# Fitting a nanobody to a Rap1a domain protein

The starting design is a 120-residue nanobody that sits on a mostly helical face of its target, a Rap1a immunity protein domain-containing protein from Comamonadaceae. All structures and binding effects here are computed guesses, presumably reasonable, but not measurements.

Target: MKHPPTLTHLFKTTAWLLATTLCTAHAMSLRELQALSQSEPQGENYANYYLAGVMEGAMEAHLKDARHGARPTLCLSGRAPPPTMARRLLDAELQRHPDVYEADMPVQLVLTNALAASYPCK

Starting binder: EVQLVESGGGLVQAGGSLRLSCAASGFLLEDGHTTWYRQAPGKEREWVAAIGISDRIKYADSVKGRFTISRDNSKNTVYLQMNSLKPEDTAVYYCNVNIITTTLHMDEYWGQGTQVTVSS

Predicted starting complex, target first:
Amino acid sequence: MKHPPTLTHLFKTTAWLLATTLCTAHAMSLRELQALSQSEPQGENYANYYLAGVMEGAMEAHLKDARHGARPTLCLSGRAPPPTMARRLLDAELQRHPDVYEADMPVQLVLTNALAASYPCK
Amino acid sequence: EVQLVESGGGLVQAGGSLRLSCAASGFLLEDGHTTWYRQAPGKEREWVAAIGISDRIKYADSVKGRFTISRDNSKNTVYLQMNSLKPEDTAVYYCNVNIITTTLHMDEYWGQGTQVTVSS
């Protein structure tokens, strides 16, 4: 059941929800993704689903920034990568740069860099 | 139309072998997460083996070393090779596949199941 928004409820609950959301809504780290992937039997499936969502979000954020005048760093040439590409891009980026990414770094950072590396603007 | 078709079940003596197949049409198994489950009479369904994208493989402890999961992408089929079968392996075996769609939904498919019976 949704919480109904009222003016007085909104003021107090917005402050509380923003605090709890910021505290609990951090990007999943590489360590956390690995732990999820190891849970049986569906953990890898859930990890891949998360990665697909992160890839979609990164592409949407990039397209939004480009429409508002930012210099593009990602060029898809009219083809969106399929959902399975997210795991492949992450794995390739980690292999390409084994000394760059620490376990506590957010998956979103790694995947954003992987997208830019795989779909450069020439 | 999407279909999963299991085959290869049957009656076998303890110590014998069977190879189960899960053949898909309507989507590619190489893009999915395939899990074999089994359910014996009066017991809860339990997972047996799984193969994901990029050939990531896992086995339940009760079958490690005896069962082998594999995928042949040219035939769009996942196999479960079951060796050194025991009466405790008697169950209906189900193929389950999860696919992430381009609209970021998780579609789940189940086969009809195939009976494996291991006699002592």

The binder's CDR1 and nearby framework surround target P41 and Q42. CDR2 reaches a charged patch, where binder R56 forms salt bridges with target E44 and D91, and CDR3 lays hydrophobic side chains around target Y49.

## Around target P41 and Y49

Trial 1 makes A50G and N98Y. Binder A50 grazes target P41, while N98 brushes target Q42 and N45. The takeaway is that predicted binding deteriorates against the start, which remains the reference, meaning the best design so far. The tyrosine settles against Q42 and N45, but glycine makes no lasting contact, and binder H33 and T35 lose hydrogen bonds. The ring may displace its neighbors, though either change could be responsible.

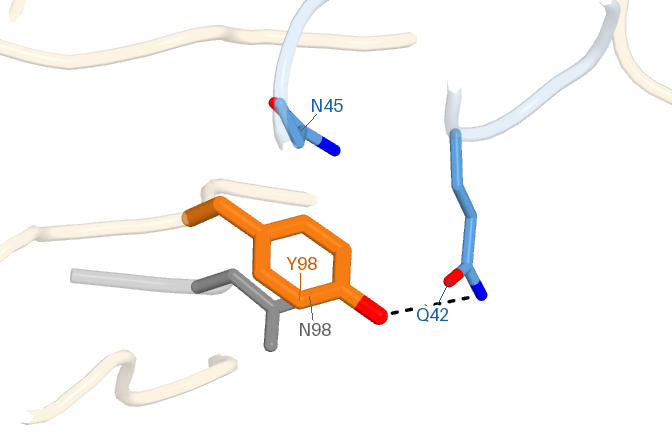
N98Y beside target Q42 and N45, with the old side chain gray, the new one orange and the target residues blue. The close-ups each come from a single predicted structure, whose polar contacts are dashed; some don't hold up in repeat predictions, and the text doesn't count them.

Trial 2 makes L104A. The leucine rests on target A52 and E56, and its backbone hydrogen bonds to target Y49. With alanine, the modelled association seems to weaken. Only a light touch on Y49 remains. Binder T103 takes up A52 and E56, but apparently cannot replace the leucine here.

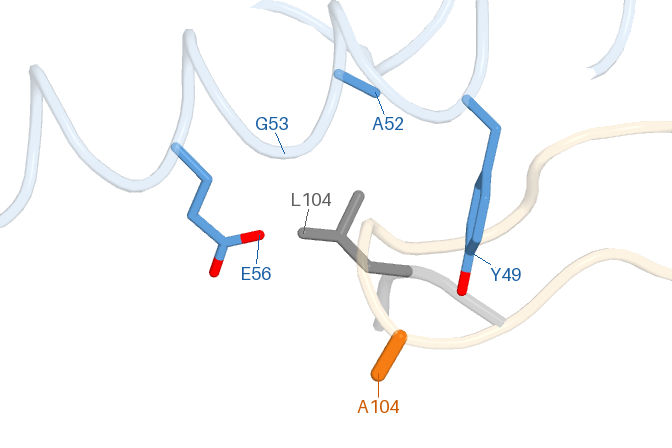
L104A with target Y49, A52, G53 and E56.

Trial 3 makes H33G, removing a histidine that hydrogen bonds to the target's P41 backbone and leans on N45. Relative to the reference, this is predicted to bind better, and it is carried forward. Glycine only skims N45, while binder K58 gains hydrogen bonds to the backbone of target S39 and E40. A small repositioning may explain the gain.

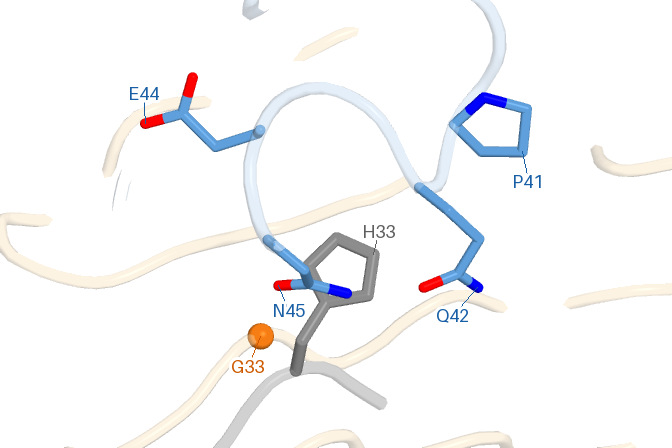
H33G with target P41, Q42, E44 and N45.

## Along the target helix from P83 to D91

Trial 4 combines I53L, S54D, T102D and H105W. Binder I53 lies against target N48 and T84. The others touch lightly: S54 at target R87, R88 and D91, T102 at P83, and H105 at Y49. Predicted binding goes down. The leucine keeps the same partners and D54 gains a salt bridge to R88, but binder D31 loses target T84 and binder K58 loses P41. No single change can be blamed, and a new salt bridge evidently guarantees nothing.

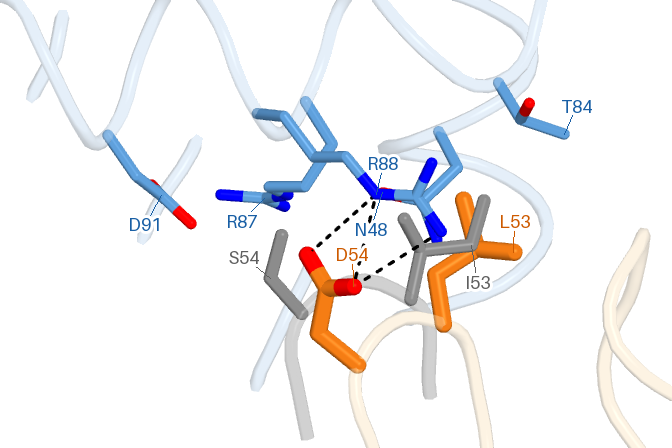
I53L and S54D with target N48, T84, R87, R88 and D91.

Trial 5 makes I100F and T101A. Binder I100 nestles among target N48, Y49 and P83, and T101 just reaches P83. Expected binding afterward is reduced, tentatively. The phenylalanine trades N48 for target A52 and T84, the alanine has no stable contact, and binder L104 loses target E56 and P83. The larger ring may crowd the loop.

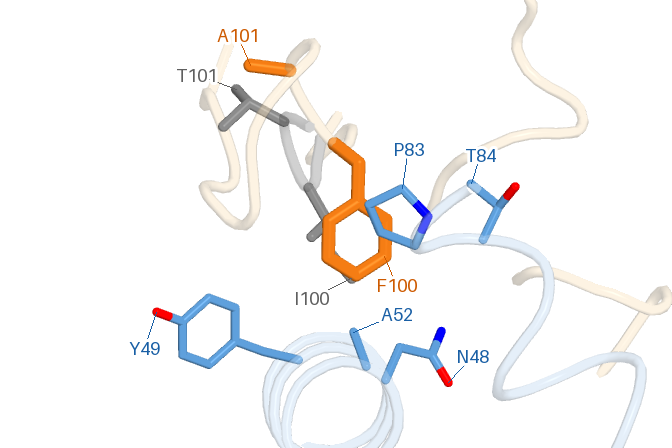
I100F and T101A with target N48, Y49, A52, P83 and T84.

Trial 6 makes D31N, where the aspartate rests against target T84. What this produces is essentially unaltered predicted binding, so the reference stays. Asparagine touches T84 more lightly, suggesting that neither the charge nor that contact contributes much.

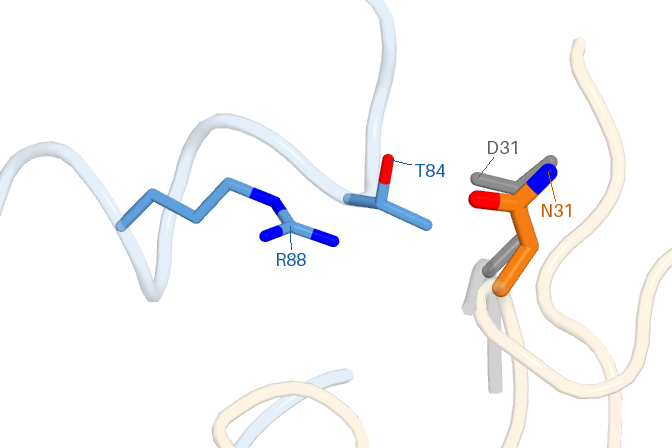
D31N with target T84 and R88.

Trial 7 combines R56Y, N98D, T101D and M106V. Binder R56 bridges target E44 and D91, N98 hydrogen bonds to target Q42, T101 grazes target P83, and M106 covers target N45, Y46 and Y49. The takeaway here is that predicted binding deteriorates sharply. The binder cannot be placed reliably, so there are no new contacts to read. Losing the arginine's salt bridges is a plausible cause, but the other changes may share the blame.

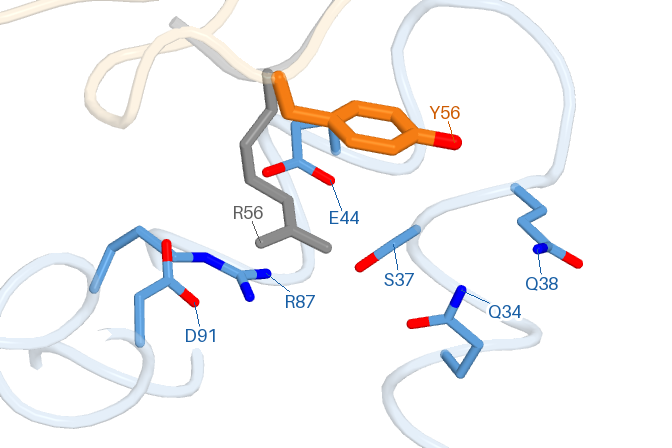
R56Y, laid onto the earlier design's pose, with target Q34, S37, Q38, E44, R87 and D91.

Trial 8 makes E30L and T102V, at positions that lightly touch target R88 and P83, respectively. The modelled association seems to hold, and neither change is kept. Binder L30 hydrogen bonds to R88 through its backbone, which requires no particular side chain, and V102 stays peripheral. Added hydrophobic surface probably finds little to bury against.

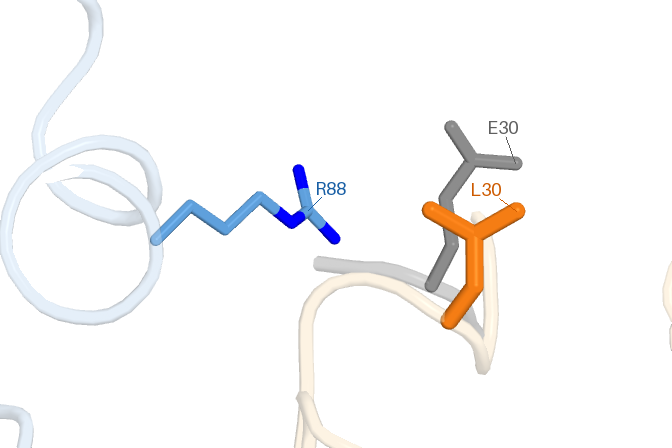
E30L with target R88.

## The CDR3 edge and the CDR1 and CDR2 contacts

Trial 9 makes L104I. In the reference, this leucine contacts target A52, E56 and P83 and bonds through its backbone to Y49. The isomer is predicted to bind worse. It keeps the bond and P83 and leans on Y49, but loses A52 and E56. Branching closer to the backbone probably suits this spot less well.

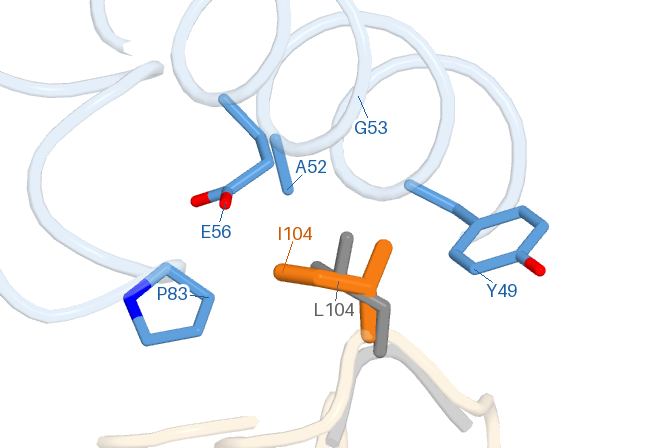
L104I with target Y49, A52, G53, E56 and P83.

Trial 10 makes L28I and G33Y. Binder L28 has no persistent target contact, and G33 skims target N45. Predicted binding stays put, as does the reference. I28 remains uninvolved, while tyrosine bonds to the target's P41 backbone and contacts Q42, E44 and N45. There is room for a large residue, then, although contacts lost by binder T35 and K58 may offset its gains.

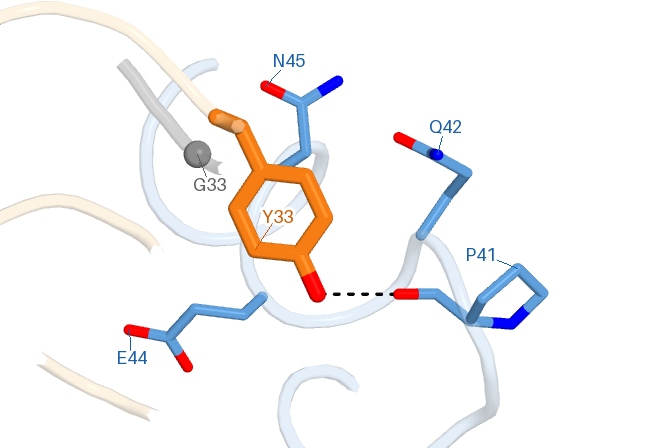
G33Y with target P41, Q42, E44 and N45.

Trial 11 makes S54A and T101S. Binder S54 sits at the fringe of target R87, R88 and D91, and T101 at the fringe of P83. Computed binding afterward is improved, tentatively, and both changes join the reference. The new residues make the same faint contacts as the old, so the contacts do not explain the gain.

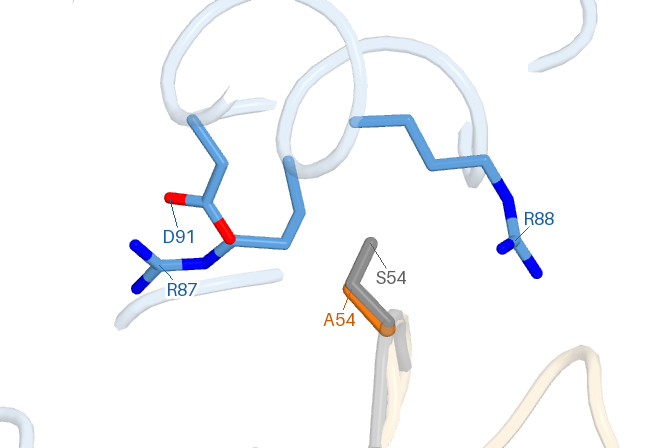
S54A with target R87, R88 and D91.

Trial 12 makes G33Q and L104A. Binder G33 brushes target N45, while L104 engages target Y49, A52, E56 and P83. The pair produces about the same predicted binding and is not kept. Glutamine bonds to the target's P41 backbone and lies against E44 and N45, while alanine retains only the backbone bond to Y49. Since L104A alone was unfavorable in trial 2, glutamine may be compensating, though the backgrounds differ.

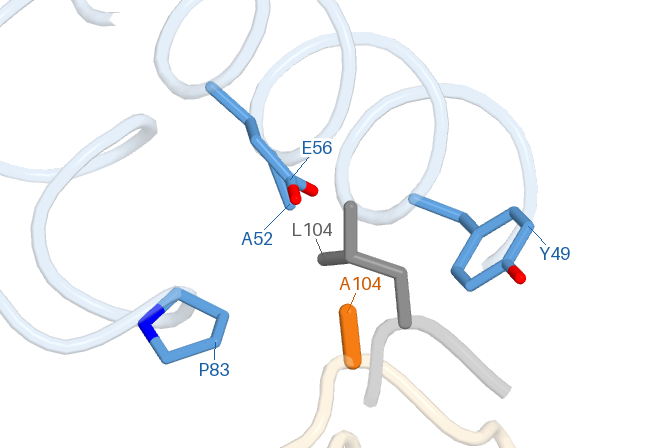
L104A with target Y49, A52, E56 and P83.

## The charged patch and its surroundings

Trial 13 makes A54Q and R56E. Binder A54 lightly touches target R87, R88 and D91, while R56 pairs with target E44 and D91 despite the nearby positive R87. The upshot is a large fall in predicted binding, with no dependable placement of the binder. Glutamate would presumably be repelled by both acids. Together with trial 7, this points to R56 as an anchor, although neither trial changes it alone.

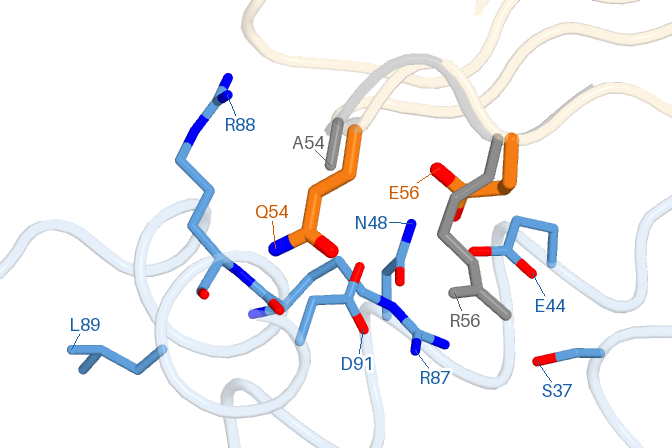
R56E and A54Q, laid onto the earlier design's pose, with target residues including E44, R87, R88 and D91.

Trial 14 combines G33Q, T35V, A54N and L104A. Binder G33 grazes target N45, T35 grazes target P41, Q42 and N45, and A54 borders target R87, R88 and D91. Binder L104 holds target Y49, A52, E56 and P83. With these changes, the modelled association seems to improve, and all four enter the reference.

Binder Q33 now hydrogen bonds to both N45 and the P41 backbone, and joins binder V35 and A50 around the proline ring. Binder N54 lies against R88 and bonds to D91, while A104 only brushes Y49. The difference from trial 12 is T35V plus A54N, so that pair tips the balance. Valine likely suits the nonpolar proline and asparagine the charged patch, but their contributions cannot be separated.

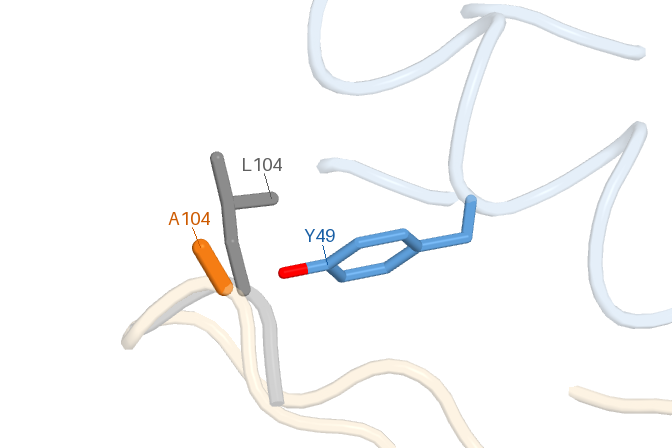
L104A with target Y49, the old binder laid onto the new pose.

Trial 15 makes Q33V. The glutamine hydrogen bonds to target P41 and N45 and rests against E44. Relative to the reference, valine is predicted to bind worse. It contacts E44 and N45 but cannot make either bond, and binder A50 loses P41. Those losses probably account for the decline.

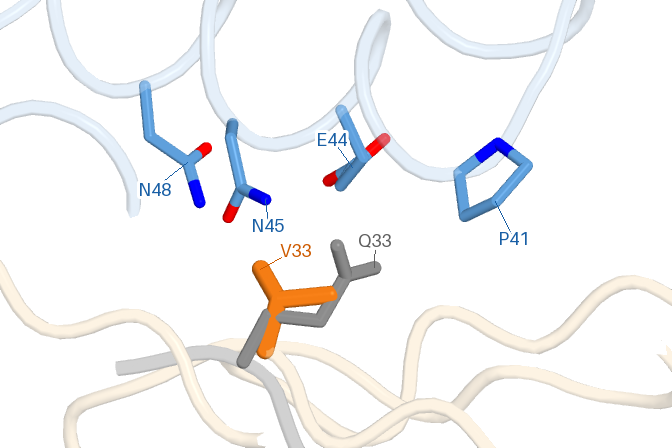
Q33V with target P41, E44, N45 and N48.

Trial 16 makes S101F, where the serine just reaches target P83. Predicted binding stays put, and serine is retained. Binder T103 gains hydrogen bonds to target Y49 and E56, but the ring itself hardly meets P83, so it probably remains mostly exposed.

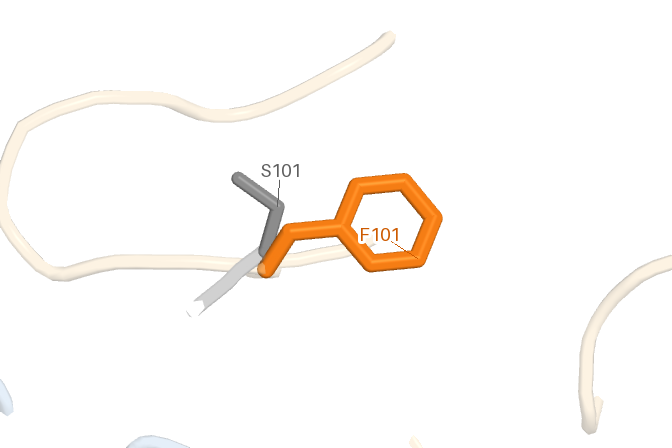
S101F, with no target residue close enough to be drawn.

## The whole interface

The best design comes from trial 14 and carries H33Q, T35V, S54N, T101S and L104A relative to the start. It is predicted to bind far better than the starting design, and its interface is modelled with confidence.

Final binder: EVQLVESGGGLVQAGGSLRLSCAASGFLLEDGQTVWYRQAPGKEREWVAAIGINDRIKYADSVKGRFTISRDNSKNTVYLQMNSLKPEDTAVYYCNVNIISTTAHMDEYWGQGTQVTVSS

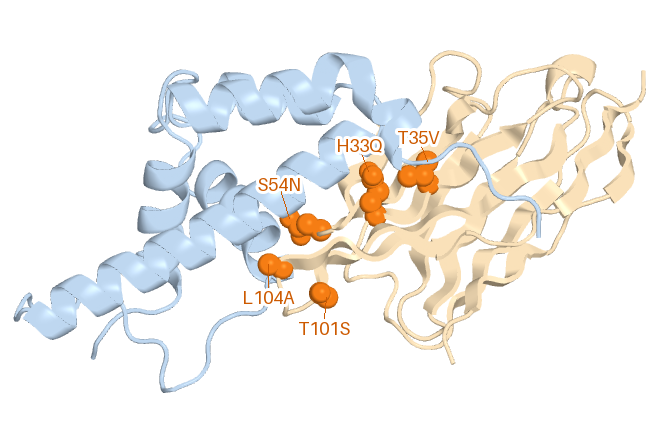
The final complex, with the target pale blue, the binder pale orange and the side chains that differ from the start as orange spheres.

The predictions favor a binder that holds both the target's charged patch and its P41 region. At the patch, they favor arginine at binder position 56, bridging target E44 and D91, with I53 and a neutral hydrogen bonding N54 alongside. Around target P41, they favor nonpolar cover from binder V35, W47 and A50, with Y37 bonding to target Q42. Binder position 33 accepts very different sizes, but in the final setting glutamine's hydrogen bonds appear preferable to valine's packing. In CDR3, I100 and M106 supply hydrophobic contact around target N48, Y49 and P83.

The predictions argue most strongly against designs that replace binder R56. Aromatic rings at binder positions 98 and 100 are also suspect, though each was tried only alongside another change. Binder L104 fares worse when swapped alone for alanine or isoleucine, yet alanine is tolerated in designs carrying Q33. Extra hydrophobicity at peripheral binder positions 30, 101 and 102 brings no predicted benefit.